The binder covers a long stretch of its target, an acylphosphatase from Candidatus Methanollivieraceae. That surface takes in the face of a sheet, a proline-rich loop with a short helix after it, and an exposed strand leading into a largely hydrophobic helical region. Our binder is a 76-residue minibinder.

Here is the target: MRLKAMISGRVHDIGYRVFLTNIALEFGTDRFNVFNTFMEGKESVVCLIDAEEEILNALKERINTQIPDGVIIEEIKYADYKNTVPPIERCMQVLKNRRFLACENVPQQNVSFCVHQIRDLIAFSRHEIKDFVAYANL

And here is the starting design: MDKLKIIELKELFSPEESPNVDLRYIKFEDGSEAYIFIDFYTEEVEIILRYKTTTKEDLFEQFEKTLDIAKEIIEK

Predicted structure:
Amino acid sequence: MRLKAMISGRVHDIGYRVFLTNIALEFGTDRFNVFNTFMEGKESVVCLIDAEEEILNALKERINTQIPDGVIIEEIKYADYKNTVPPIERCMQVLKNRRFLACENVPQQNVSFCVHQIRDLIAFSRHEIKDFVAYANL
Amino acid sequence: MDKLKIIELKELFSPEESPNVDLRYIKFEDGSEAYIFIDFYTEEVEIILRYKTTTKEDLFEQFEKTLDIAKEIIEK
């Protein structure tokens, strides 16, 4: 089952995405994505998850009952999500300088990853692709 | 069979749902998947390729096609 959670309040730049990712890792979730955005001009965090209904219900409970220091939740909206949910590795690599507190259940996947600023991507070369491919476990 | 053929390309999250995020999905005929995440406010781009390929040559081409798509999105 696929869920979208839209969480508005004081939720940016305070470790909330890492907190939510650690919950997903604790549940052993393969398909999870979290990102900062704005809904109606308000700071918001969006979570996308594809998991069994029991896991989705547990995530909702944790979001409502375990609010990190400094986080203020003003509104939560849940909706069925119709699209494919990205692999959880995106969130982990985006947040790579963050400590993940409960992540023994990360799925082992064949993943190639490139993180760049937009301006650097336009200049991204075939040599850099060769470097990533050389690292791949094939 | 063309293992490198893109059989699906879609928006997973759109500017109409979020002012700053473009999230794209690519599926190749061999079952490999790619994801492009762009945040236009922080000016960041991230690409994940969950690959099924068995050769570095095929992986290179899938990655290159994914990057070309990301560049097109950004340069619009």

Every structure and outcome we discuss is a computer prediction, not a laboratory measurement.

At the outset, the binder's fourth strand pairs with the target strand running from Asn110 to His116. The binder's helix lies against target Leu121, Ile129 and Val133, and a binder loop reaches over to target Phe35. Each step alters the parent sequence, meaning the best design so far, and only changes predicted to improve on it are carried forward.

## Step 1: positions 49 and 64

For the binder carrying p.Leu49Val/p.Glu64Arg, the predicted association with the target is disfavored relative to the parent sequence. The binder shifts, and the backbone at strand position 49 pairs with target Gln109 instead of Ser112. In the helix, Glu64 forms a salt bridge with target Arg126, whereas Arg64 turns to Phe124 and Ser125. Replacing an attraction with a like charge may hurt, but we cannot separate the two changes.

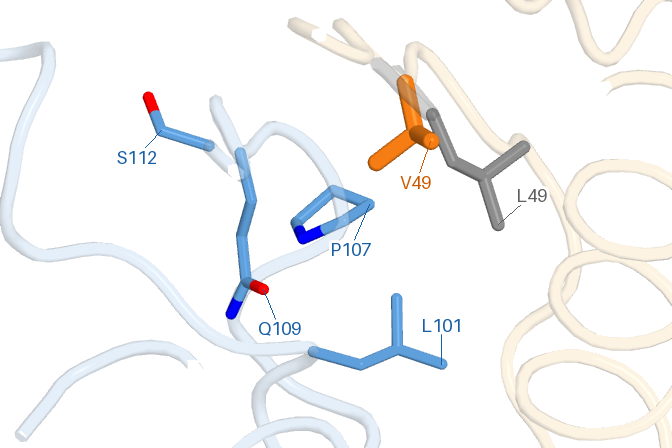
Here is p.Leu49Val near target Gln109 and Ser112, with the old side chain gray, the new one orange and target residues blue. Throughout, dashed lines are the polar contacts of just the one model drawn; a bond that most other predictions lack is treated as absent in the text.

## Step 2: positions 37 and 48

Predicted binding affinity following p.Phe37His/p.Ile48Phe turns out higher. On the binder's third strand, His37 keeps the old ring's contact with target Phe35 but lets go of Arg90. On the fourth, Ile48 touches target Arg90 and Phe113, while Phe48 also reaches Pro87, Glu89 and Val111. The broader ring plausibly fills this space better, though either change could be responsible. Both enter the parent sequence.

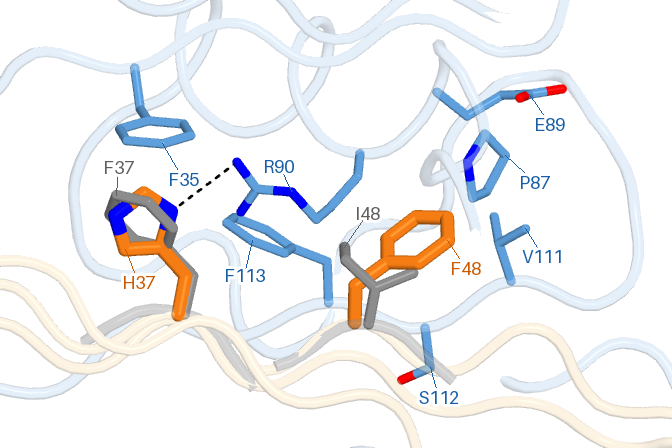
We see p.Phe37His/p.Ile48Phe among target Phe35, Pro87, Arg90 and Phe113.

## Step 3: position 46

Relative to the parent sequence, p.Glu46Asp gives an equivalent predicted binder. Glu46, on the pairing strand, forms a salt bridge with target Arg90 and rests against Val94, Phe113 and Val115. The shorter aspartate loses Phe113 and Val115 but keeps the bridge, suggesting that charge matters more than reach.

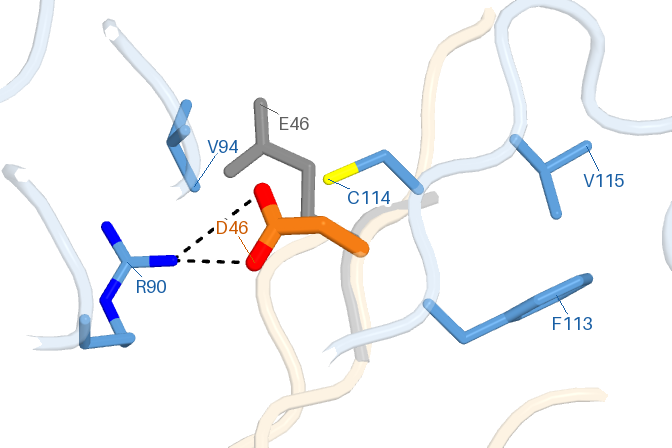
This is p.Glu46Asp beside target Arg90 and Val94.

## Step 4: positions 60 and 71

Next is the p.Phe60Asn/p.Lys71Met variant, whose modelled binding is on par with that of the parent sequence. Both sites are in the binder's helix. Phe60 covers target Arg126, Ile129, Lys130 and Val133, whereas Asn60 only grazes Ala134. Met71 meets target Leu121, as the lysine does. Binder Asp68 also takes over the Arg126 salt bridge from Glu64. Either the ring is dispensable or its loss is offset.

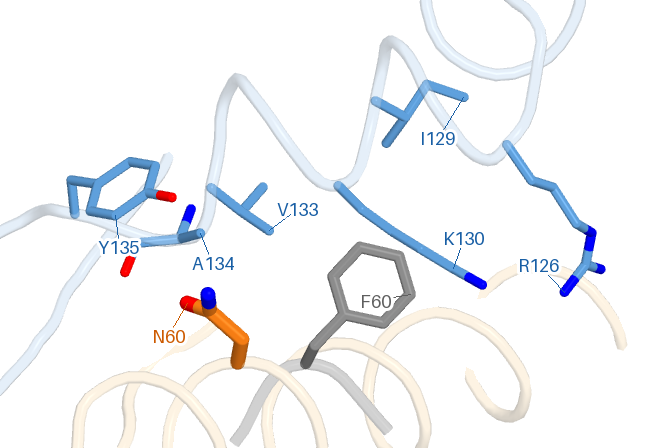
This view shows p.Phe60Asn with target Ile129, Val133 and Ala134.

## Step 5: positions 46 and 60

Following p.Glu46Tyr/p.Phe60Trp, the binder is expected to hold the target less tightly. Trp60 touches the same target residues as the phenylalanine. Tyr46 keeps the hydrophobic neighbors of Glu46 but cannot form its salt bridge with target Arg90. That loss is the natural suspect, although the bulkier tryptophan may contribute.

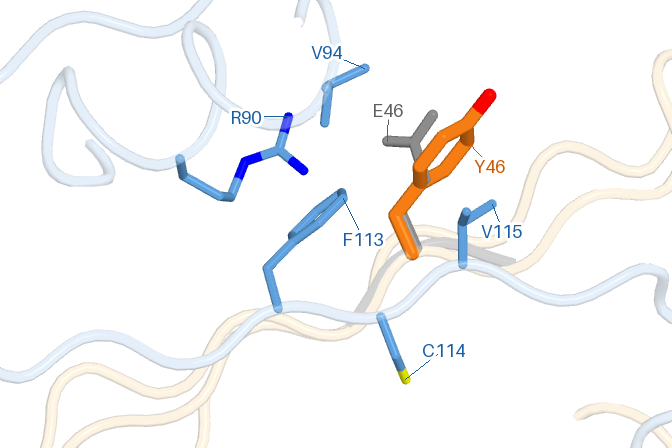
Here p.Glu46Tyr appears with target Arg90, Val94 and Phe113.

## Step 6: position 13

With p.Phe13Pro, predicted association is strongly disfavored relative to the parent sequence. Phe13 extends from a binder loop onto target Lys4, Phe35 and Val46. The variant cannot be placed reliably, so we have no new contacts to read. Proline both removes the ring and constrains the backbone, which may distort the loop.

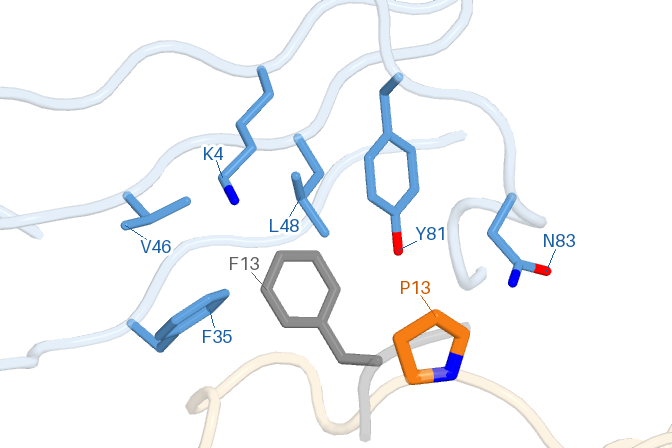
We see p.Phe13Pro with target Lys4, Phe35 and Val46.

## Step 7: position 46

Computed affinity following p.Glu46Ile turns out lower. Isoleucine retains target Val94, Phe113 and Val115 but gives up the salt bridge to Arg90. Compare aspartate, which keeps the bridge and sheds hydrophobic contact at no predicted cost. Together they suggest that this position needs an acid.

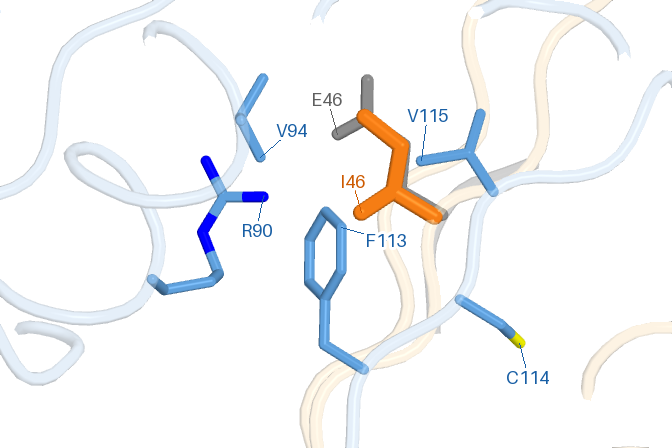
This is p.Glu46Ile among target Arg90, Val94 and Val115.

## Step 8: positions 12 and 25

Relative to the parent sequence, p.Leu12Ile/p.Tyr25Leu leaves us with an equally good predicted binder. In the binder's loop, Ile12 keeps target Asn83 and Pro86 and the backbone hydrogen bond to Tyr81, but loses Thr84. On the second strand, Leu25 touches target Thr84 just as tyrosine does. This patch seems to accept differing hydrophobic shapes.

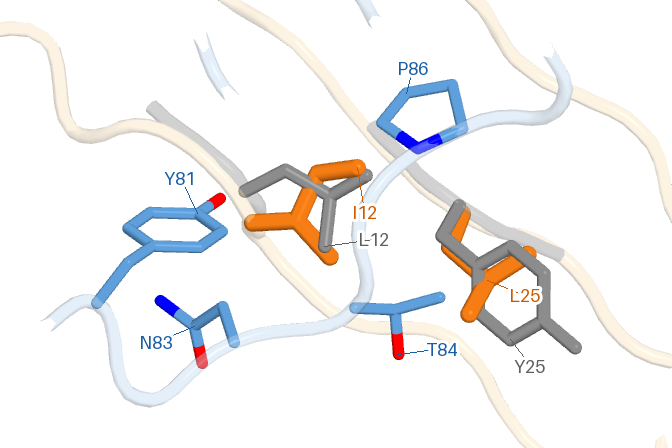
Here p.Leu12Ile/p.Tyr25Leu lies along target Asn83, Thr84 and Pro86.

## Step 9: positions 46 and 63

We turn to p.Glu46Ile/p.Phe63Ile, whose predicted binding is weaker than that of the parent sequence. Position 46 again loses its bridge to target Arg90. In the helix, Phe63 reaches target Cys114, Phe124, Ile129 and Phe132, while Ile63 retains only Ile129. Since p.Glu46Ile is unfavorable alone, we cannot tell what losing the ring adds.

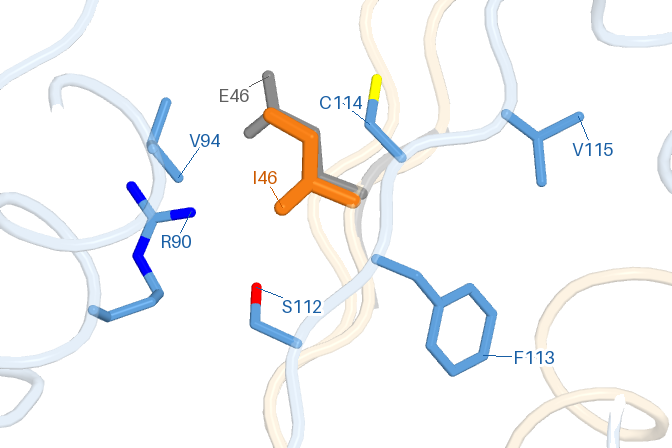
This view shows p.Glu46Ile with target Arg90 and Val94.

## Step 10: position 38

Following p.Ile38Phe, the binder is predicted to bind less tightly. Ile38, on its third strand, only brushes target Ile118, and the phenylalanine finds no lasting partner. Binder Tyr51 also loses a hydrogen bond to the backbone of target Asn137. The local contacts explain little, but the ring may crowd the binder's own fold.

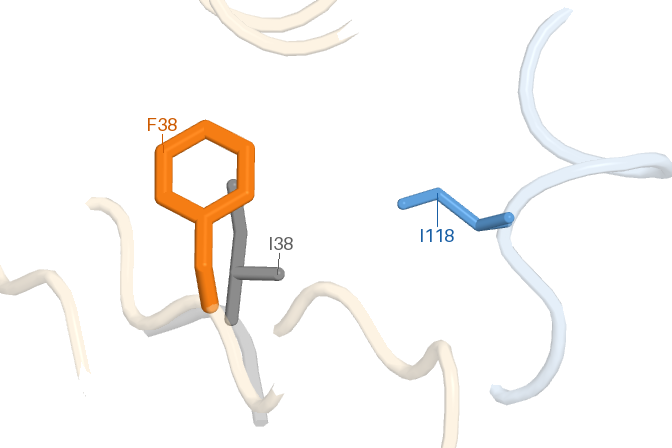
We see p.Ile38Phe with target Ile118.

## Step 11: position 39

For the binder carrying p.Asp39Glu, modelled association is heavily disfavored relative to the parent sequence, and no trustworthy arrangement emerges. Asp39, on the third strand, makes only glancing contact with target Asn36 and Ile118, which does not explain such a drop. Perhaps the short acid supports the binder's adjoining turn.

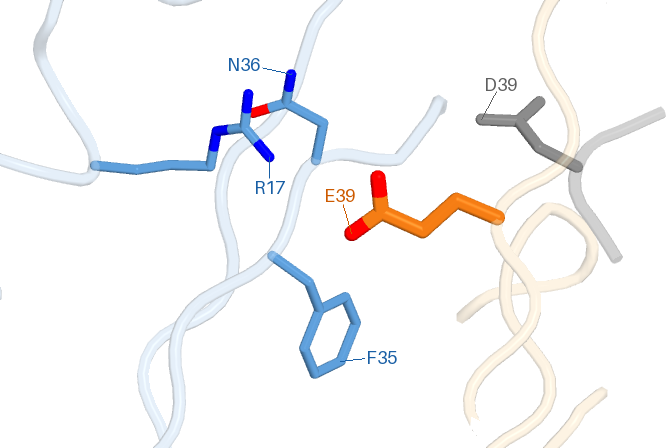
This is p.Asp39Glu with target Arg17, Phe35 and Asn36.

## Step 12: positions 13 and 48

Expected affinity following p.Phe13Glu/p.Phe48Tyr turns out lower. Glu13 gains a salt bridge to target Lys4 and a hydrogen bond to Tyr81, keeping Phe35 but losing Val46. Tyr48 holds most of the phenylalanine's neighbors but loses target Pro87. Both changes put polar groups onto partly hydrophobic surfaces, and either may cost more in shed water than the new bonds repay.

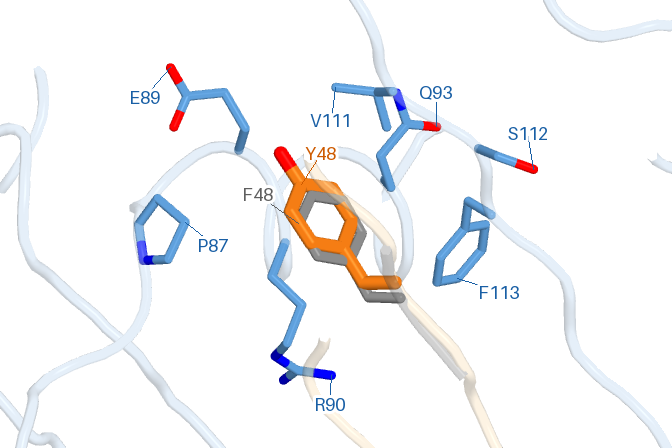
Here p.Phe48Tyr sits near target Pro87, Glu89, Arg90 and Phe113.

## Step 13: position 38

Relative to the parent sequence, p.Ile38Val yields an equivalent binder in the prediction. Like isoleucine, valine just skims target Ile118. Set beside phenylalanine, this suggests that the position prefers a compact, beta-branched side chain, the kind that suits a strand.

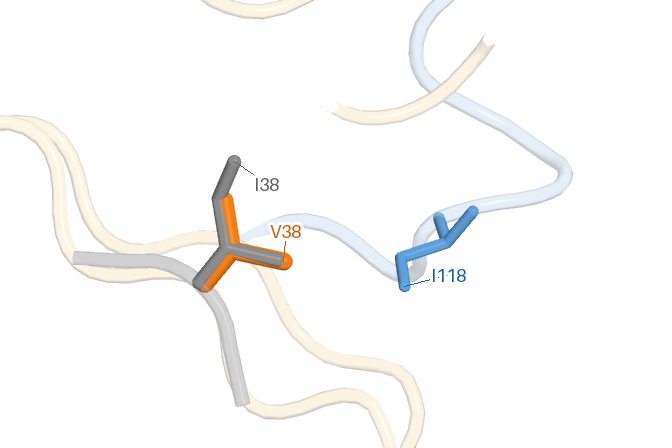
This view shows p.Ile38Val with target Ile118.

## Step 14: position 60

Now consider p.Phe60Tyr, whose computed binding matches that of the parent sequence. The ring stays against target Ile129, Lys130 and Val133, though it leaves Arg126. Together with the asparagine variant, this suggests a forgiving position.

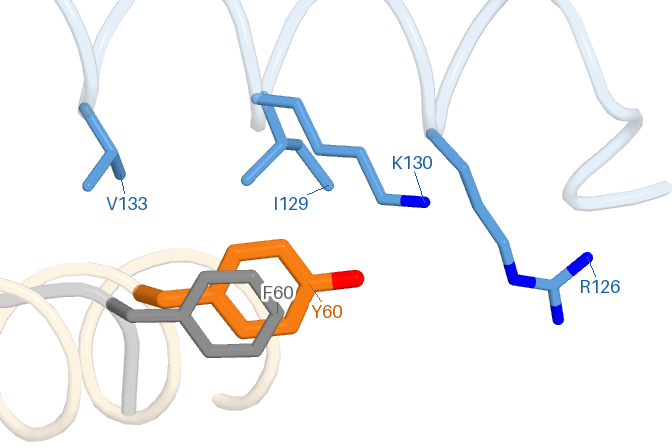
We see p.Phe60Tyr against target Ile129, Lys130 and Val133.

## Step 15: position 37

Following p.His37Asn, the binder is expected to bind far less tightly. His37 lies against target Phe35, and with asparagine the complex has no dependable placement. Phenylalanine and histidine both make that contact, so an aromatic ring may be what this position needs.

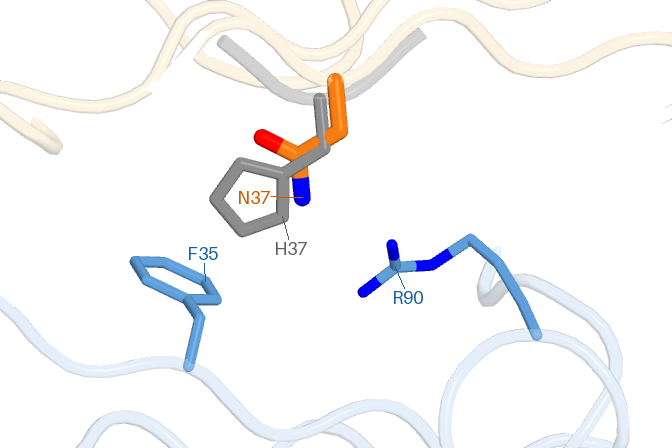
This is p.His37Asn with target Phe35 and Arg90.

## Step 16: positions 43 and 45

With p.Glu43Leu/p.Val45Asn, predicted association falls far below that of the parent sequence, and the binder's position becomes uncertain. In the parent, the backbones of Glu43 and Val45 pair with target Ile118 and His116, and the valine side chain touches Ile118. Asparagine is polar and a poorer strand former, so it may loosen this pairing, but the leucine could share the blame.

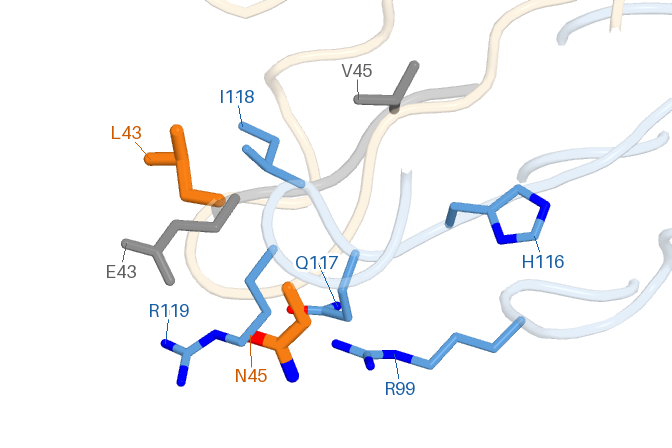
Here p.Glu43Leu/p.Val45Asn is laid onto the earlier design's pose, near target His116 and Ile118.

## Step 17: positions 17 and 48

Modelled affinity following p.Glu17Leu/p.Phe48Pro turns out much lower, with no credible bound structure. Glu17, in the binder's loop, hardly meets target Met39, while Phe48 is well surrounded. Proline removes that ring and puts a residue with no backbone NH into the pairing strand. It is the likelier cause, although it is not tested alone.

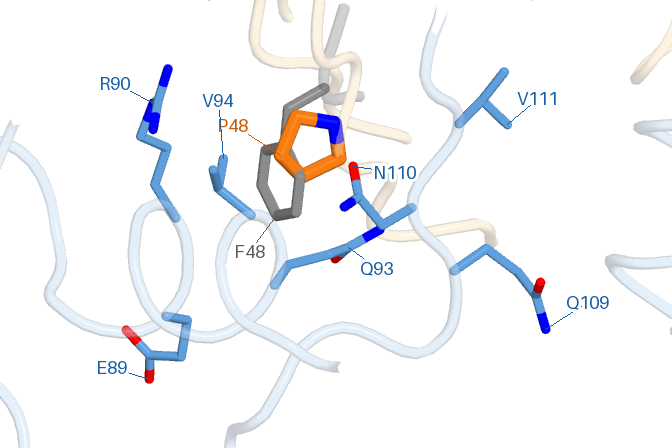
This view shows p.Phe48Pro with target Glu89, Arg90 and Val111.

## Step 18: positions 13 and 20

Relative to the parent sequence, p.Phe13Val/p.Asn20Ser makes an equally good predicted binder. Val13 keeps target Phe35 while giving up Lys4 and Val46. Further along the loop, Ser20 preserves the asparagine's hydrogen bond to target Thr37. A smaller hydrophobic residue seems sufficient at 13, which suggests that proline's problem goes beyond the missing ring.

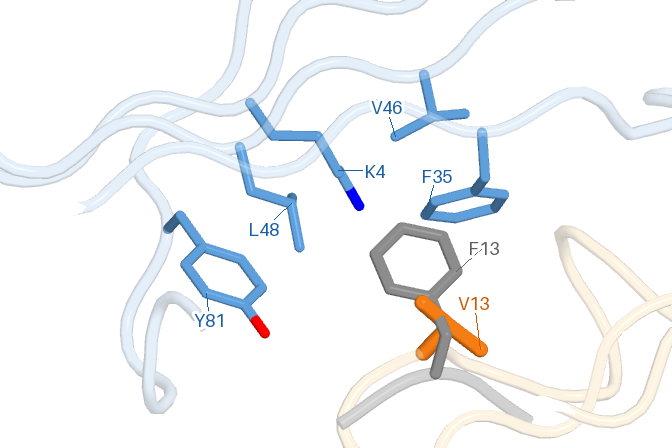
We see p.Phe13Val with target Lys4, Phe35 and Val46.

## Step 19: position 15

Here we assess p.Pro15Arg, and its predicted binding is stronger than that of the parent sequence. Neither residue at this loop position touches the target consistently. Elsewhere, binder Phe13 gains target Met39, binder Asn20 bonds to the backbone of target Phe38, and binder Phe40 meets target Ile118, while binder Pro19 leaves target Phe38. The effect appears indirect, perhaps because removing proline lets the loop settle. We keep this change.

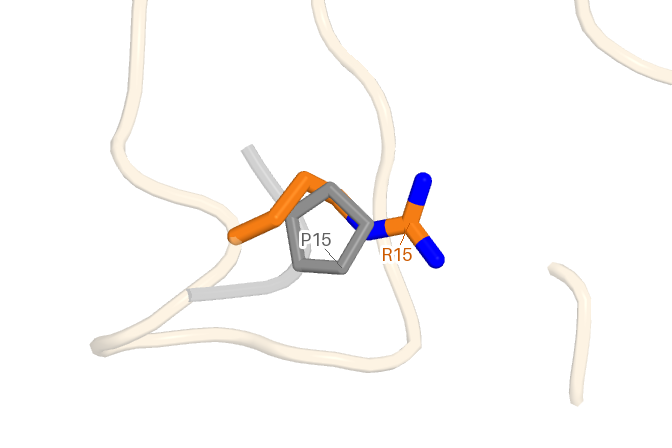
This is p.Pro15Arg, with no target residue close enough to draw.

## What this target wants

The best design carries p.Pro15Arg/p.Phe37His/p.Ile48Phe. Its interface is confidently modelled, and it is predicted to bind far better than the starting design.

Its sequence is: MDKLKIIELKELFSREESPNVDLRYIKFEDGSEAYIHIDFYTEEVEIFLRYKTTTKEDLFEQFEKTLDIAKEIIEK

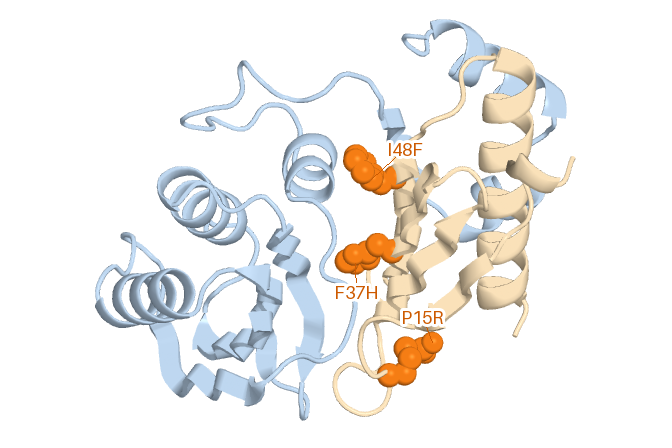
The whole final complex appears with the target pale blue, the binder pale orange and the side chains that differ from the start as orange spheres.

The predictions favor an unbroken binder strand from position 43 to Tyr51, paired with the target's exposed strand, although the exact register varies between models. Along it, they favor an acid at 46 for target Arg90 and, less certainly, phenylalanine at 48 and valine at 45. Next door, they favor a ring at binder 37 against target Phe35, a compact branched residue at 38 and aspartate at 39.

In the binder's loop, they favor a hydrophobic residue at 13 and arginine over proline at 15. In its helix, Phe63 and Leu67 cover the hydrophobic surface around target Ile129, and Glu64 pairs with target Arg126, though none is tested alone. Position 60 appears tolerant.

They argue against proline at binder 13 or in the pairing strand, a neutral residue at 46, asparagine at 37, a bulky ring at 38 and a longer acid at 39. Some of the most sensitive positions scarcely touch the target, so the predictions also seem to favor preserving the shape that holds the contacting residues in place.